The target is the cytotoxic translational repressor of a toxin-antitoxin stability system from a Verrucomicrobiota bacterium.

Target sequence: MLQIIFSPVSAKELAAMPRAVQLELLDGFQVLPSDFEKADEKYGVLTRGGKTIYRYRVKDYRIYFEKRDDIINVLCVLNKNTFKDFLYRSKWPMSEDQLLQENPKFWQLLENR

Starting nanobody, numbered sequentially along the chain: QVQLQESGGGLVQAGGSLRLSCAASAALDNIYLSGWYRQAPGKERAAAAAAWSDGTTYAADSVKGRFTISRDNAKNTVYLQMNSLKPEDTAVYYCAALERTDGLPPYWGQGTQVTVSS

This is the structural model for those sequences.
């Protein structure tokens, strides 16, 4: 099983969630499919400039993480309402992951995490 | 690395009690959150009871007033006292712990079976 690490920033984001949501995120994130290449409701892949990150969905929350060797580094935990700020003014019928993938401010948020 | 081992499961008649134990390989004073999840036959695993380092607790509606979570830091053990057990409490019970929210991974036990007969 891969080792999951929360940064100080992502750990604070988790701790700010309602107690029941914290419990559900921890349960939902402890079992990861072996196939990160398939995008679906539960898992997504975002790529920009040669950098790849992954998305895990629990209800209205999204966990964005990267994988290095056997370690999963959680970069952020976002509520879908915070999420809307990144998706403003989309002209095209694009998926949530596609919209974030093309938004430079989202990738700037992930830096220094 | 913290390792968790559950014990105390078994067969009990409805109305009975059990106490589950979760022994940790490291000191519990660094634990932000500990808890018990359960998976009943045909259902998804869900949180049954949990405790945070600030003393706050959670109990699922189905177990409120019947299940109590506690810690013994001297023994590095988390307990789940289960009273007034019902057949619907039959499940595999898993212990989970998250060390302080400064970047350490969550830990899971392997599970212990609880069976409540009518």
């Amino acid at each position: 099983m891969l080792q999951i690490i929360f940064s100080p920033v992502s750990a604070k984001e988790l701790a700010a969630m309602p107690r029941a949501v914290q419990l559900e995120l921890l349960d939902g994130f402890q079992v990861l499919p072996s196939d990160f290449e398939k995008a679906d409701e539960k898992y997504g892949v975002l790529t920009r400039g040669g950098k790849t990150i992954y998305r895990y969905r629990v209800k209205d929350y999204r966990i964005y993480f990267e994988k290095r060797d056997d370690i999963i580094n959680v970069l952020c935990v976002l509520n879908k309402n915070t999420f809307k700020d990144f998706l403003y003014r989309s002209k095209w019928p694009m998926s949530e992951d596609q919209l974030l993938q093309e938004n430079p401010k989202f990738w700037q948020l992930l830096e220094n995490r | 690395q913290v390792q968790l081992q559950e014990s105390g499961g078994g067969l009990v008649q409805a109305g009975g009690s059990l106490r589950l134990s979760c022994a940790a390989s490291a000191a519990l004073d660094n634990i932000y959150l500990s808890g018990w999840y359960r998976q009943a036959p045909g259902k998804e695993r869900a949180a049954a009871a949990a405790a945070w380092s600030d003393g706050t607790t959670y109990a699922a509606d189905s177990v409120k007033g019947r299940f109590t979570i506690s810690r013994d830091n001297a023994k590095n053990t988390v307990y789940l006292q289960m009273n007034s057990l019902k057949p619907e409490d039959t499940a595999v019970y898993y212990c989970a712990a998250l060390e302080r929210t400064d970047g350490l991974p969550p830990y899971w036990g392997q599970g212990t079976q609880v069976t409540v007969s009518s």

All structures and binding effects here are computed rather than measured, and each verdict reflects how a structure prediction model judges the interface.

## W52Y in CDR2

The first mutant puts tyrosine in place of the binder's Trp52, which lies against the target's Arg19 and Leu23 and hydrogen bonds to its Gln22. The substitution is predicted to impair binding, so the starting design remains the incumbent, the best design so far.

The mutant cannot be placed on the target with confidence, leaving its contacts unknown. Tyrosine's smaller ring may be unable to cover this stretch of target helix while also reaching Gln22.

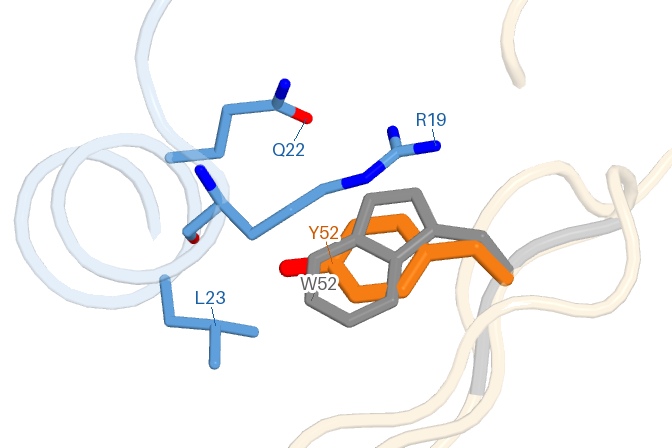
W52Y overlaid on the earlier pose near target Arg19, Gln22 and Leu23, with the old side chain gray, the new one orange and target residues blue. Only one of the repeated predictions is pictured each time, with dashes for its possible hydrogen bonds; the description keeps to bonds found in a majority of the models.

## L33P in CDR1

The binder's Leu33, which touches target Leu23 and Leu26, becomes proline. Computed binding goes down, and the leucine stays.

Again there is no reliable model of the complex. Proline restricts the backbone and lacks an amide hydrogen, so it may distort the end of CDR1.

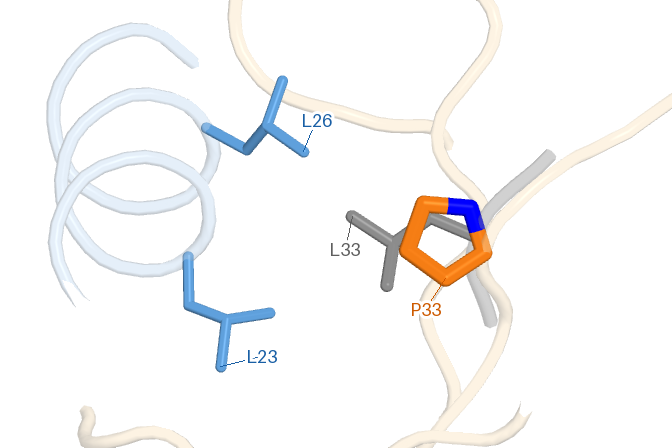
L33P overlaid on the earlier pose, beside target Leu23 and Leu26.

## L104F in CDR3

Leu104 of the binder only grazes the target's Ile4. Replacing it with phenylalanine is predicted to improve binding greatly, and this mutant becomes the incumbent.

The new ring nestles among the target's Ile4, Phe6, Leu14, Leu25 and Leu26, while binder Tyr37 gains a contact with target Leu26. The likely explanation is that a large, flat, nonpolar side chain fills a hydrophobic patch between the target's strand and helices that leucine leaves mostly unused.

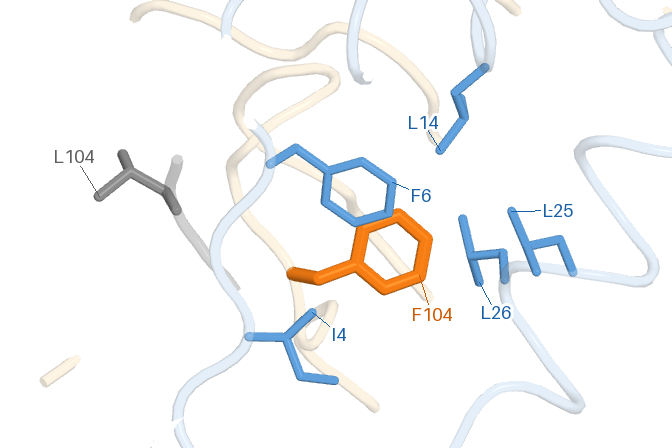
L104F among target Ile4, Phe6, Leu14, Leu25 and Leu26, with the old binder overlaid on the new pose.

## P106L in CDR3

Two positions along, the binder's Pro106 rests on target Leu26. Leucine here is expected to help, and it joins Phe104 in the incumbent.

The binder shifts its pose. Leu106 contacts target Ile4 and Leu26, and its backbone hydrogen bonds to target Gln3 and to the backbone of Ile4. Binder Tyr32 and Leu98 now reach target Ala15 and Phe6, respectively, though Phe104 lets go of target Ile4 and Tyr37 of target Leu26. Removing proline restores an amide hydrogen, which probably helps CDR3 pair with the target's strand while the leucine adds hydrophobic packing.

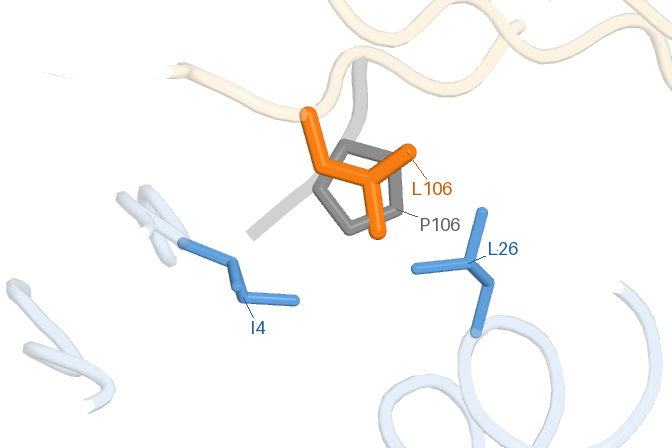
P106L beside target Ile4 and Leu26, with the old binder overlaid on the new pose.

## L98Y in CDR3

This mutant swaps the binder's Leu98, now against target Phe6, for tyrosine. Computed binding drops sharply, and the substitution is discarded.

No trustworthy pose emerges, so the reason is a guess: a long, rigid side chain with a polar tip may not fit this hydrophobic part of the interface.

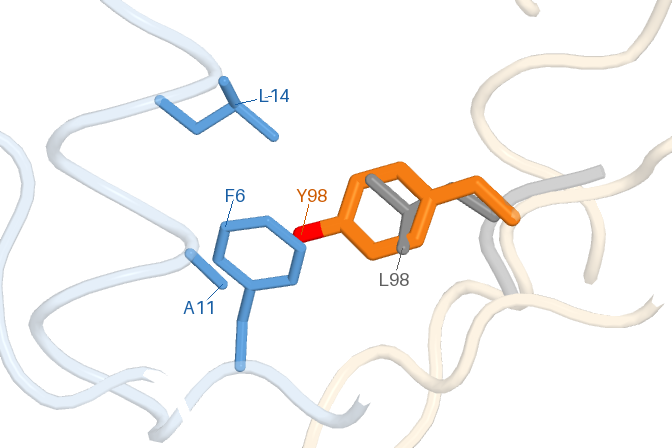
L98Y with target Phe6, Ala11 and Leu14.

## T57I in CDR2

The binder's Thr57 makes no consistent contact with the target. Changing it to isoleucine is predicted to be neutral, and the incumbent stands.

Isoleucine does not engage the target either, which probably explains the indifference. Binder Phe104 loses its packing against target Phe6 in this model, at no evident cost.

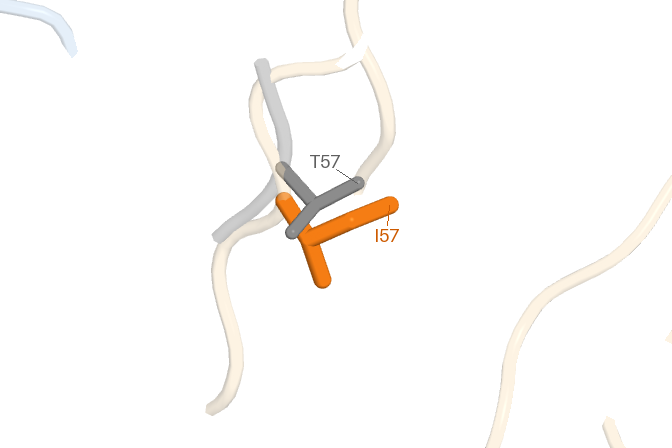
T57I, with no target residue near enough to draw.

## P105A in CDR3

Alanine replaces the binder's Pro105, which skims the target's Gln3, Ile4 and Ile5. Computed binding goes up, and the incumbent now carries L104F, P105A and P106L.

Ala105 only brushes target Ile4, so its own contacts do not explain the gain. Elsewhere, binder Arg45 adds hydrogen bonds to target Gln30 and the Asp27 backbone, and Tyr32 settles against target Gln22. Meanwhile Phe104 loses touch with target Pro8, and Leu106 gives up its hydrogen bond to target Gln3. A less constrained loop may let the whole binder seat itself better.

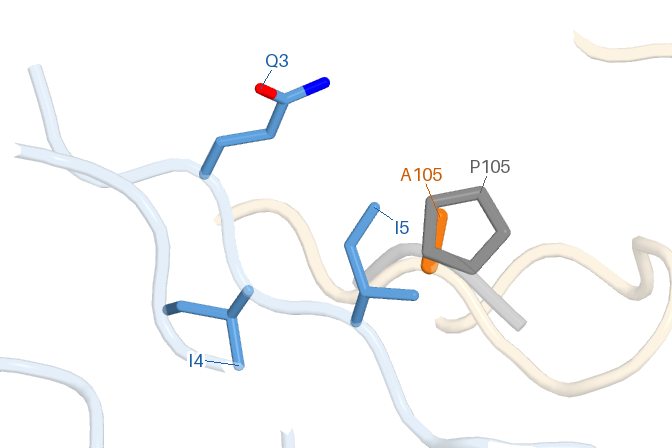
P105A alongside target Gln3, Ile4 and Ile5.

## F104P in CDR3

In the incumbent, Phe104 contacts the target's Phe6, Ala11, Leu14 and Ala15, and its backbone hydrogen bonds to that of Phe6. Proline at this position is predicted to be strongly deleterious, so phenylalanine stays.

Pro104 retains the backbone bond and still touches target Phe6 and Ala11, but falls short of Leu14 and Ala15. A salt bridge from binder Glu44 to target Lys42 also disappears, as does the contact of Leu106 with target Phe6. Proline probably underfills the hydrophobic patch and may also strain the loop.

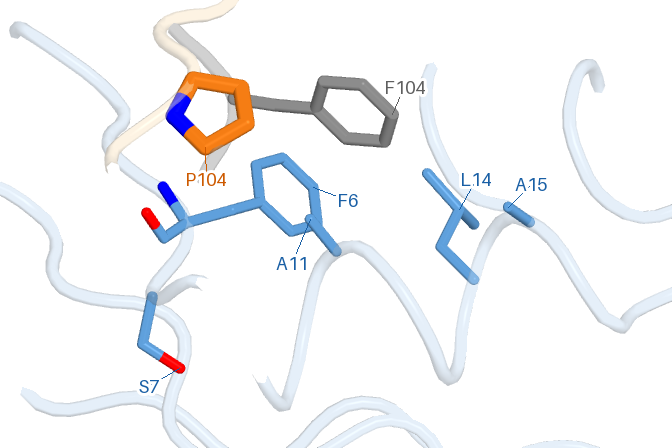
F104P with target Phe6, Ser7, Ala11, Leu14 and Ala15.

## A50E in CDR2

The binder's small Ala50 sits against target Leu23, and here it becomes glutamate. The change is expected to hurt and is not kept.

Glu50 still touches Leu23, but brings its negative charge close to the target's Asp27. Binder Tyr37 also loses both its packing on target Leu23 and its hydrogen bond to that residue's backbone. Charge repulsion and crowding are both plausible causes.

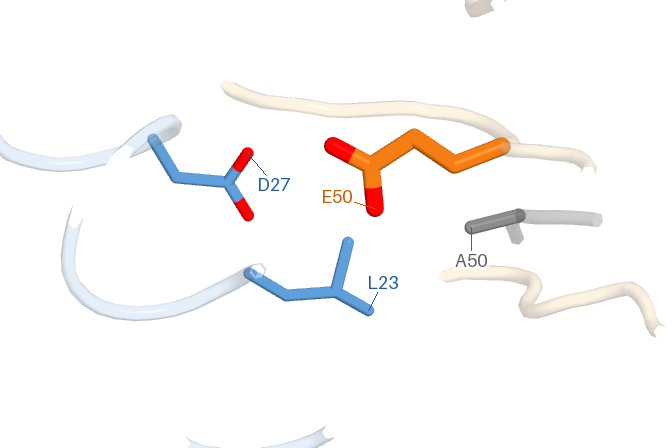
A50E near target Leu23 and Asp27.

## Y32W in CDR1

Tyr32 of the binder leans on target Ala15 and Gln22 and hydrogen bonds to the latter. With tryptophan in its place, computed binding is essentially unchanged, and the incumbent keeps tyrosine.

Trp32 touches the same residues without the hydrogen bond. That bond seems to be worth little, perhaps because water can satisfy the glutamine just as well.

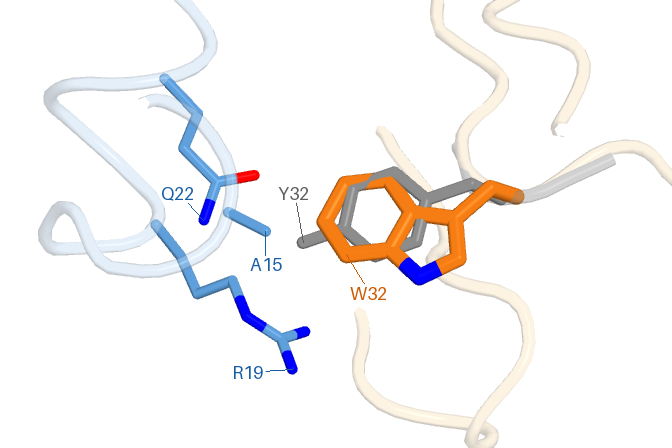
Y32W with target Ala15, Arg19 and Gln22.

## F104S in CDR3

Serine now replaces the binder's Phe104, whose ring spans target Phe6, Ala11, Leu14 and Ala15. This is predicted to impair binding, and the incumbent holds.

Ser104 keeps only the backbone hydrogen bond to target Phe6. Binder Leu98 also parts from target Leu26, and Glu44 from target Lys42. Backbone pairing alone apparently cannot make up for a missing nonpolar side chain.

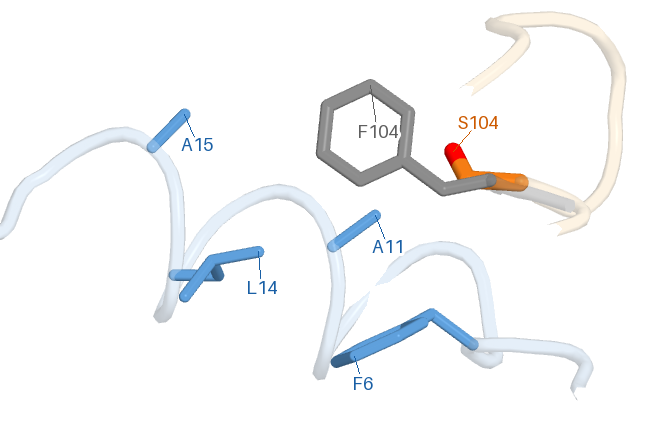
F104S facing target Phe6, Ala11, Leu14 and Ala15.

## A105T in CDR3

The binder's Ala105, in glancing contact with target Ile4, becomes threonine. The prediction is neutral, so alanine is retained.

Thr105 lightly touches target Ile4 and Ile5, while Leu106 loses its contact with target Phe6. Since threonine does about as well as alanine, and alanine outperforms proline, backbone freedom probably matters more here than the side chain.

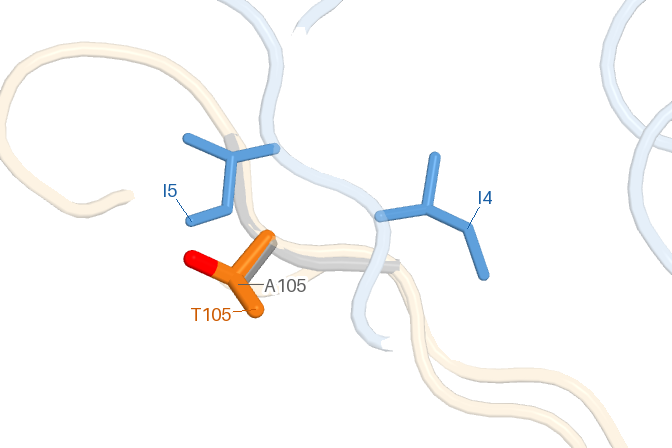
A105T next to target Ile4 and Ile5.

## L33G in CDR1

Glycine removes the side chain of binder Leu33, which in the incumbent touches target Leu23. The substitution is expected neither to help nor to hurt, and it is not carried forward.

Gly33 has no lasting contact with the target, so the leucine's packing looks dispensable. This suggests that the trouble with L33P lies in proline's backbone constraints, although the two mutants are built on different incumbents.

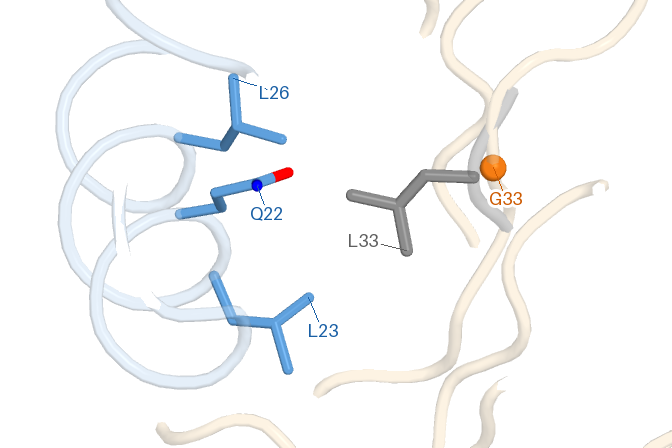
L33G near target Gln22, Leu23 and Leu26.

## L98I in CDR3

At this stage the binder's Leu98 lies against target Leu26. Exchanging it for its isomer isoleucine leaves computed binding about level, and leucine stays.

Ile98 preserves that contact, though binder Tyr32 no longer rests on target Gln22. Set beside L98Y, the result suggests that this site suits a medium aliphatic side chain and cares little about where it branches.

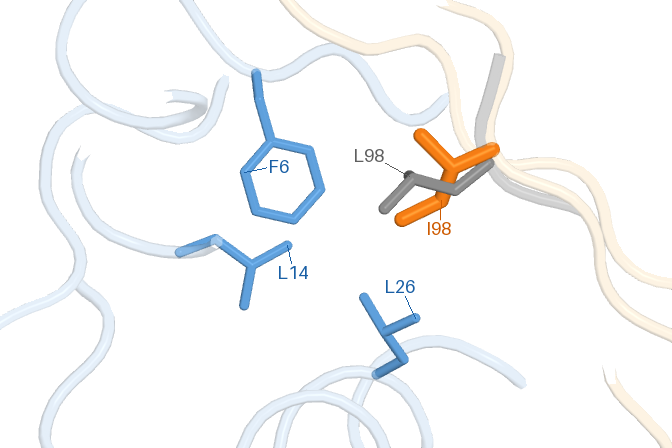
L98I with target Phe6, Leu14 and Leu26.

## Y32L in CDR1

Leucine takes over from binder Tyr32, the ring that contacts target Ala15 and hydrogen bonds to target Gln22. The effect on binding is predicted to be neutral, leaving the incumbent in place.

Leu32 makes no steady contact with the target at all. With both tryptophan and leucine tolerated, this position appears to contribute little, however convincing tyrosine's contacts look.

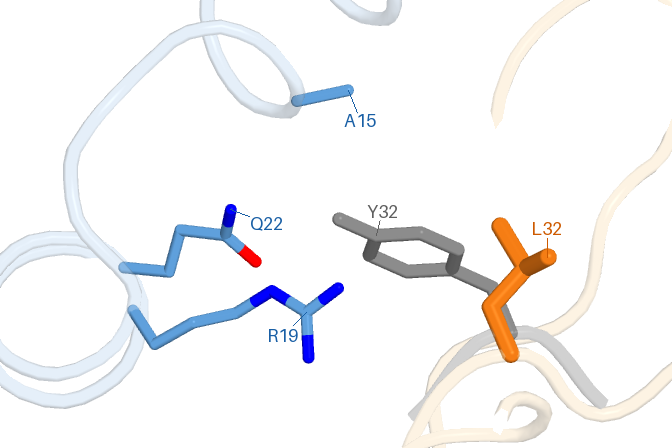
Y32L beside target Ala15, Arg19 and Gln22.

## L106N in CDR3

The binder's Leu106 packs against target Ile4, Phe6 and Leu26 and pairs its backbone with that of Ile4. Asparagine is similar in size but polar. With it, computed binding falls, and the mutant is set aside.

Asn106 keeps both interactions with target Ile4 but loses Phe6 and Leu26. Binder Arg45 also drops its hydrogen bonds to target Gln30 and the Asp27 backbone, although Trp108 picks up target Leu26. The benefit of leucine therefore seems to come at least partly from its hydrophobic side chain.

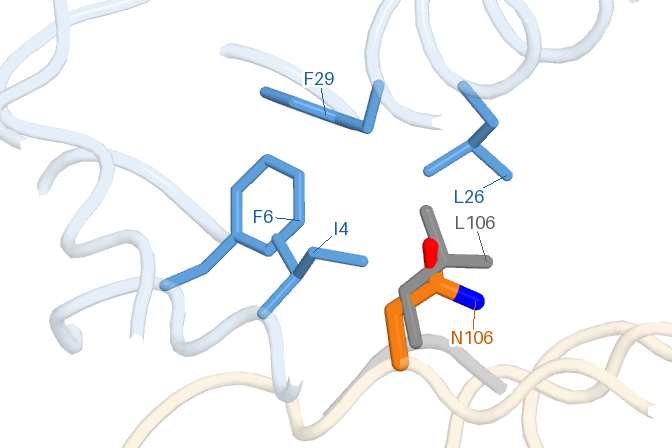
L106N among target Ile4, Phe6, Leu26 and Phe29.

## D54W in CDR2

Binder Asp54 forms a salt bridge with target Arg19, and this mutant trades it for tryptophan. Predicted binding hardly moves, so aspartate remains.

Trp54 only grazes Arg19. Binder Thr56 gains packing on that arginine and Leu106 on target Phe29, while Tyr32 loses packing on target Gln22 and Phe104 on target Ala15. These shifts may cancel out, or the salt bridge may add little, as is common near solvent.

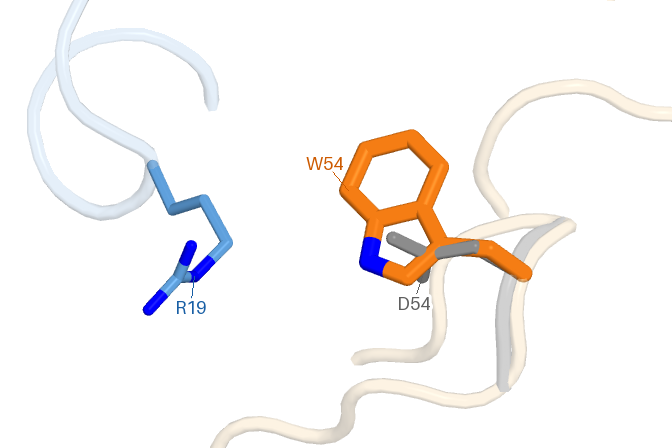
D54W beside target Arg19.

## T56S in CDR2

Serine replaces the binder's Thr56, which hydrogen bonds to target Arg19. No real change in binding is expected, and the incumbent carries on.

Ser56 makes the same hydrogen bond. Both residues offer a hydroxyl, and threonine's extra methyl group appears unimportant.

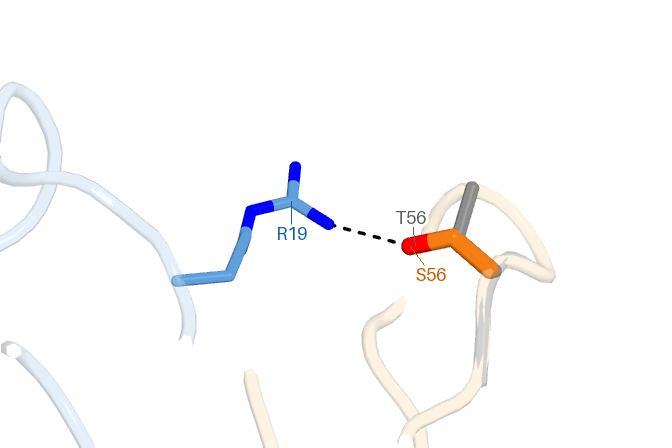
T56S with target Arg19.

## F104W in CDR3

Tryptophan enlarges the aromatic side chain of binder Phe104, which sits against target Phe6, Ala11, Leu14 and Ala15. The substitution is predicted to be deleterious and is dropped.

Trp104 keeps the backbone hydrogen bond and the contacts with target Ala11, Leu14 and Ala15, but no longer packs against Phe6. Farther away, binder Glu44 loses target Lys42 and binder Tyr94 loses target Gln30. The double ring may be too large to sit as phenylalanine does, nudging the rest of the binder out of position.

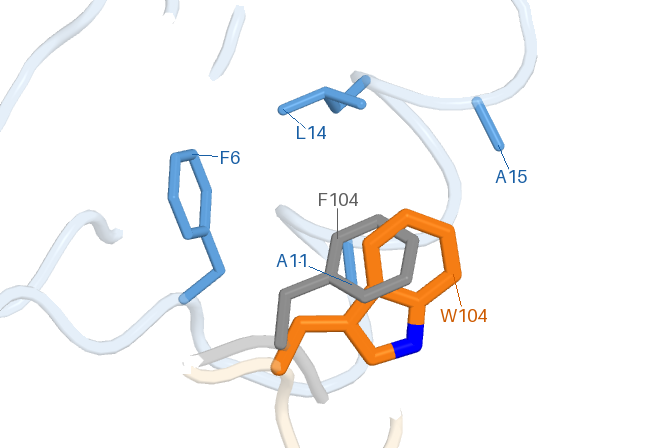
F104W with target Phe6, Ala11, Leu14 and Ala15.

## What this target wants

The best design overall combines L104F, P105A and P106L. It is predicted to bind far better than the starting nanobody, and its interface is modelled with confidence.

Final sequence: QVQLQESGGGLVQAGGSLRLSCAASAALDNIYLSGWYRQAPGKERAAAAAAWSDGTTYAADSVKGRFTISRDNAKNTVYLQMNSLKPEDTAVYYCAALERTDGFALYWGQGTQVTVSS

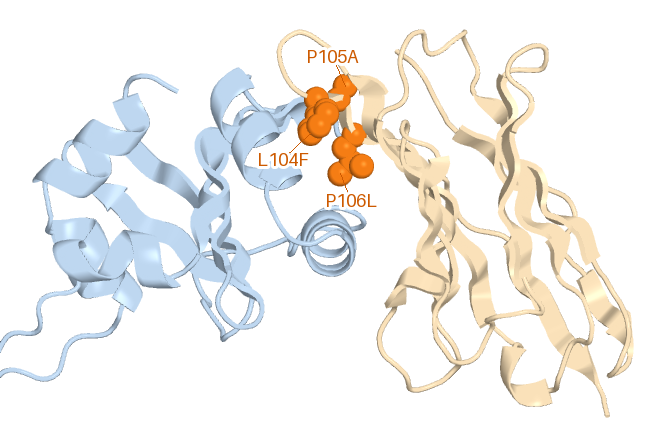
The final complex, with the target pale blue, the binder pale orange and the side chains changed by L104F, P105A and P106L as orange spheres.

The predictions favor a CDR3 that pairs its backbone with the target's strand at Ile4 and Phe6 and covers the hydrophobic surface beside it. At binder position 104, phenylalanine is preferred over leucine, proline, serine and tryptophan. Position 106 does best with nonpolar leucine, position 105 with a small residue such as alanine or threonine, and position 98 with leucine or isoleucine.

Against the target helix running through Arg19, Leu23 and Asp27, the predictions favor keeping the binder's large Trp52 and small, uncharged Ala50. Framework residues Tyr37, Arg45 and Trp108 also contact this helix, though no mutant tests them. Binder positions 32, 54, 56 and 57 tolerate the substitutions tried, and position 33 accepts glycine.

For predicted binding, the things to avoid in the binder are proline at 33 or anywhere from 104 to 106, small polar side chains at 104 and 106, tyrosine at 52 or 98, and a negative charge at 50, next to the target's Asp27.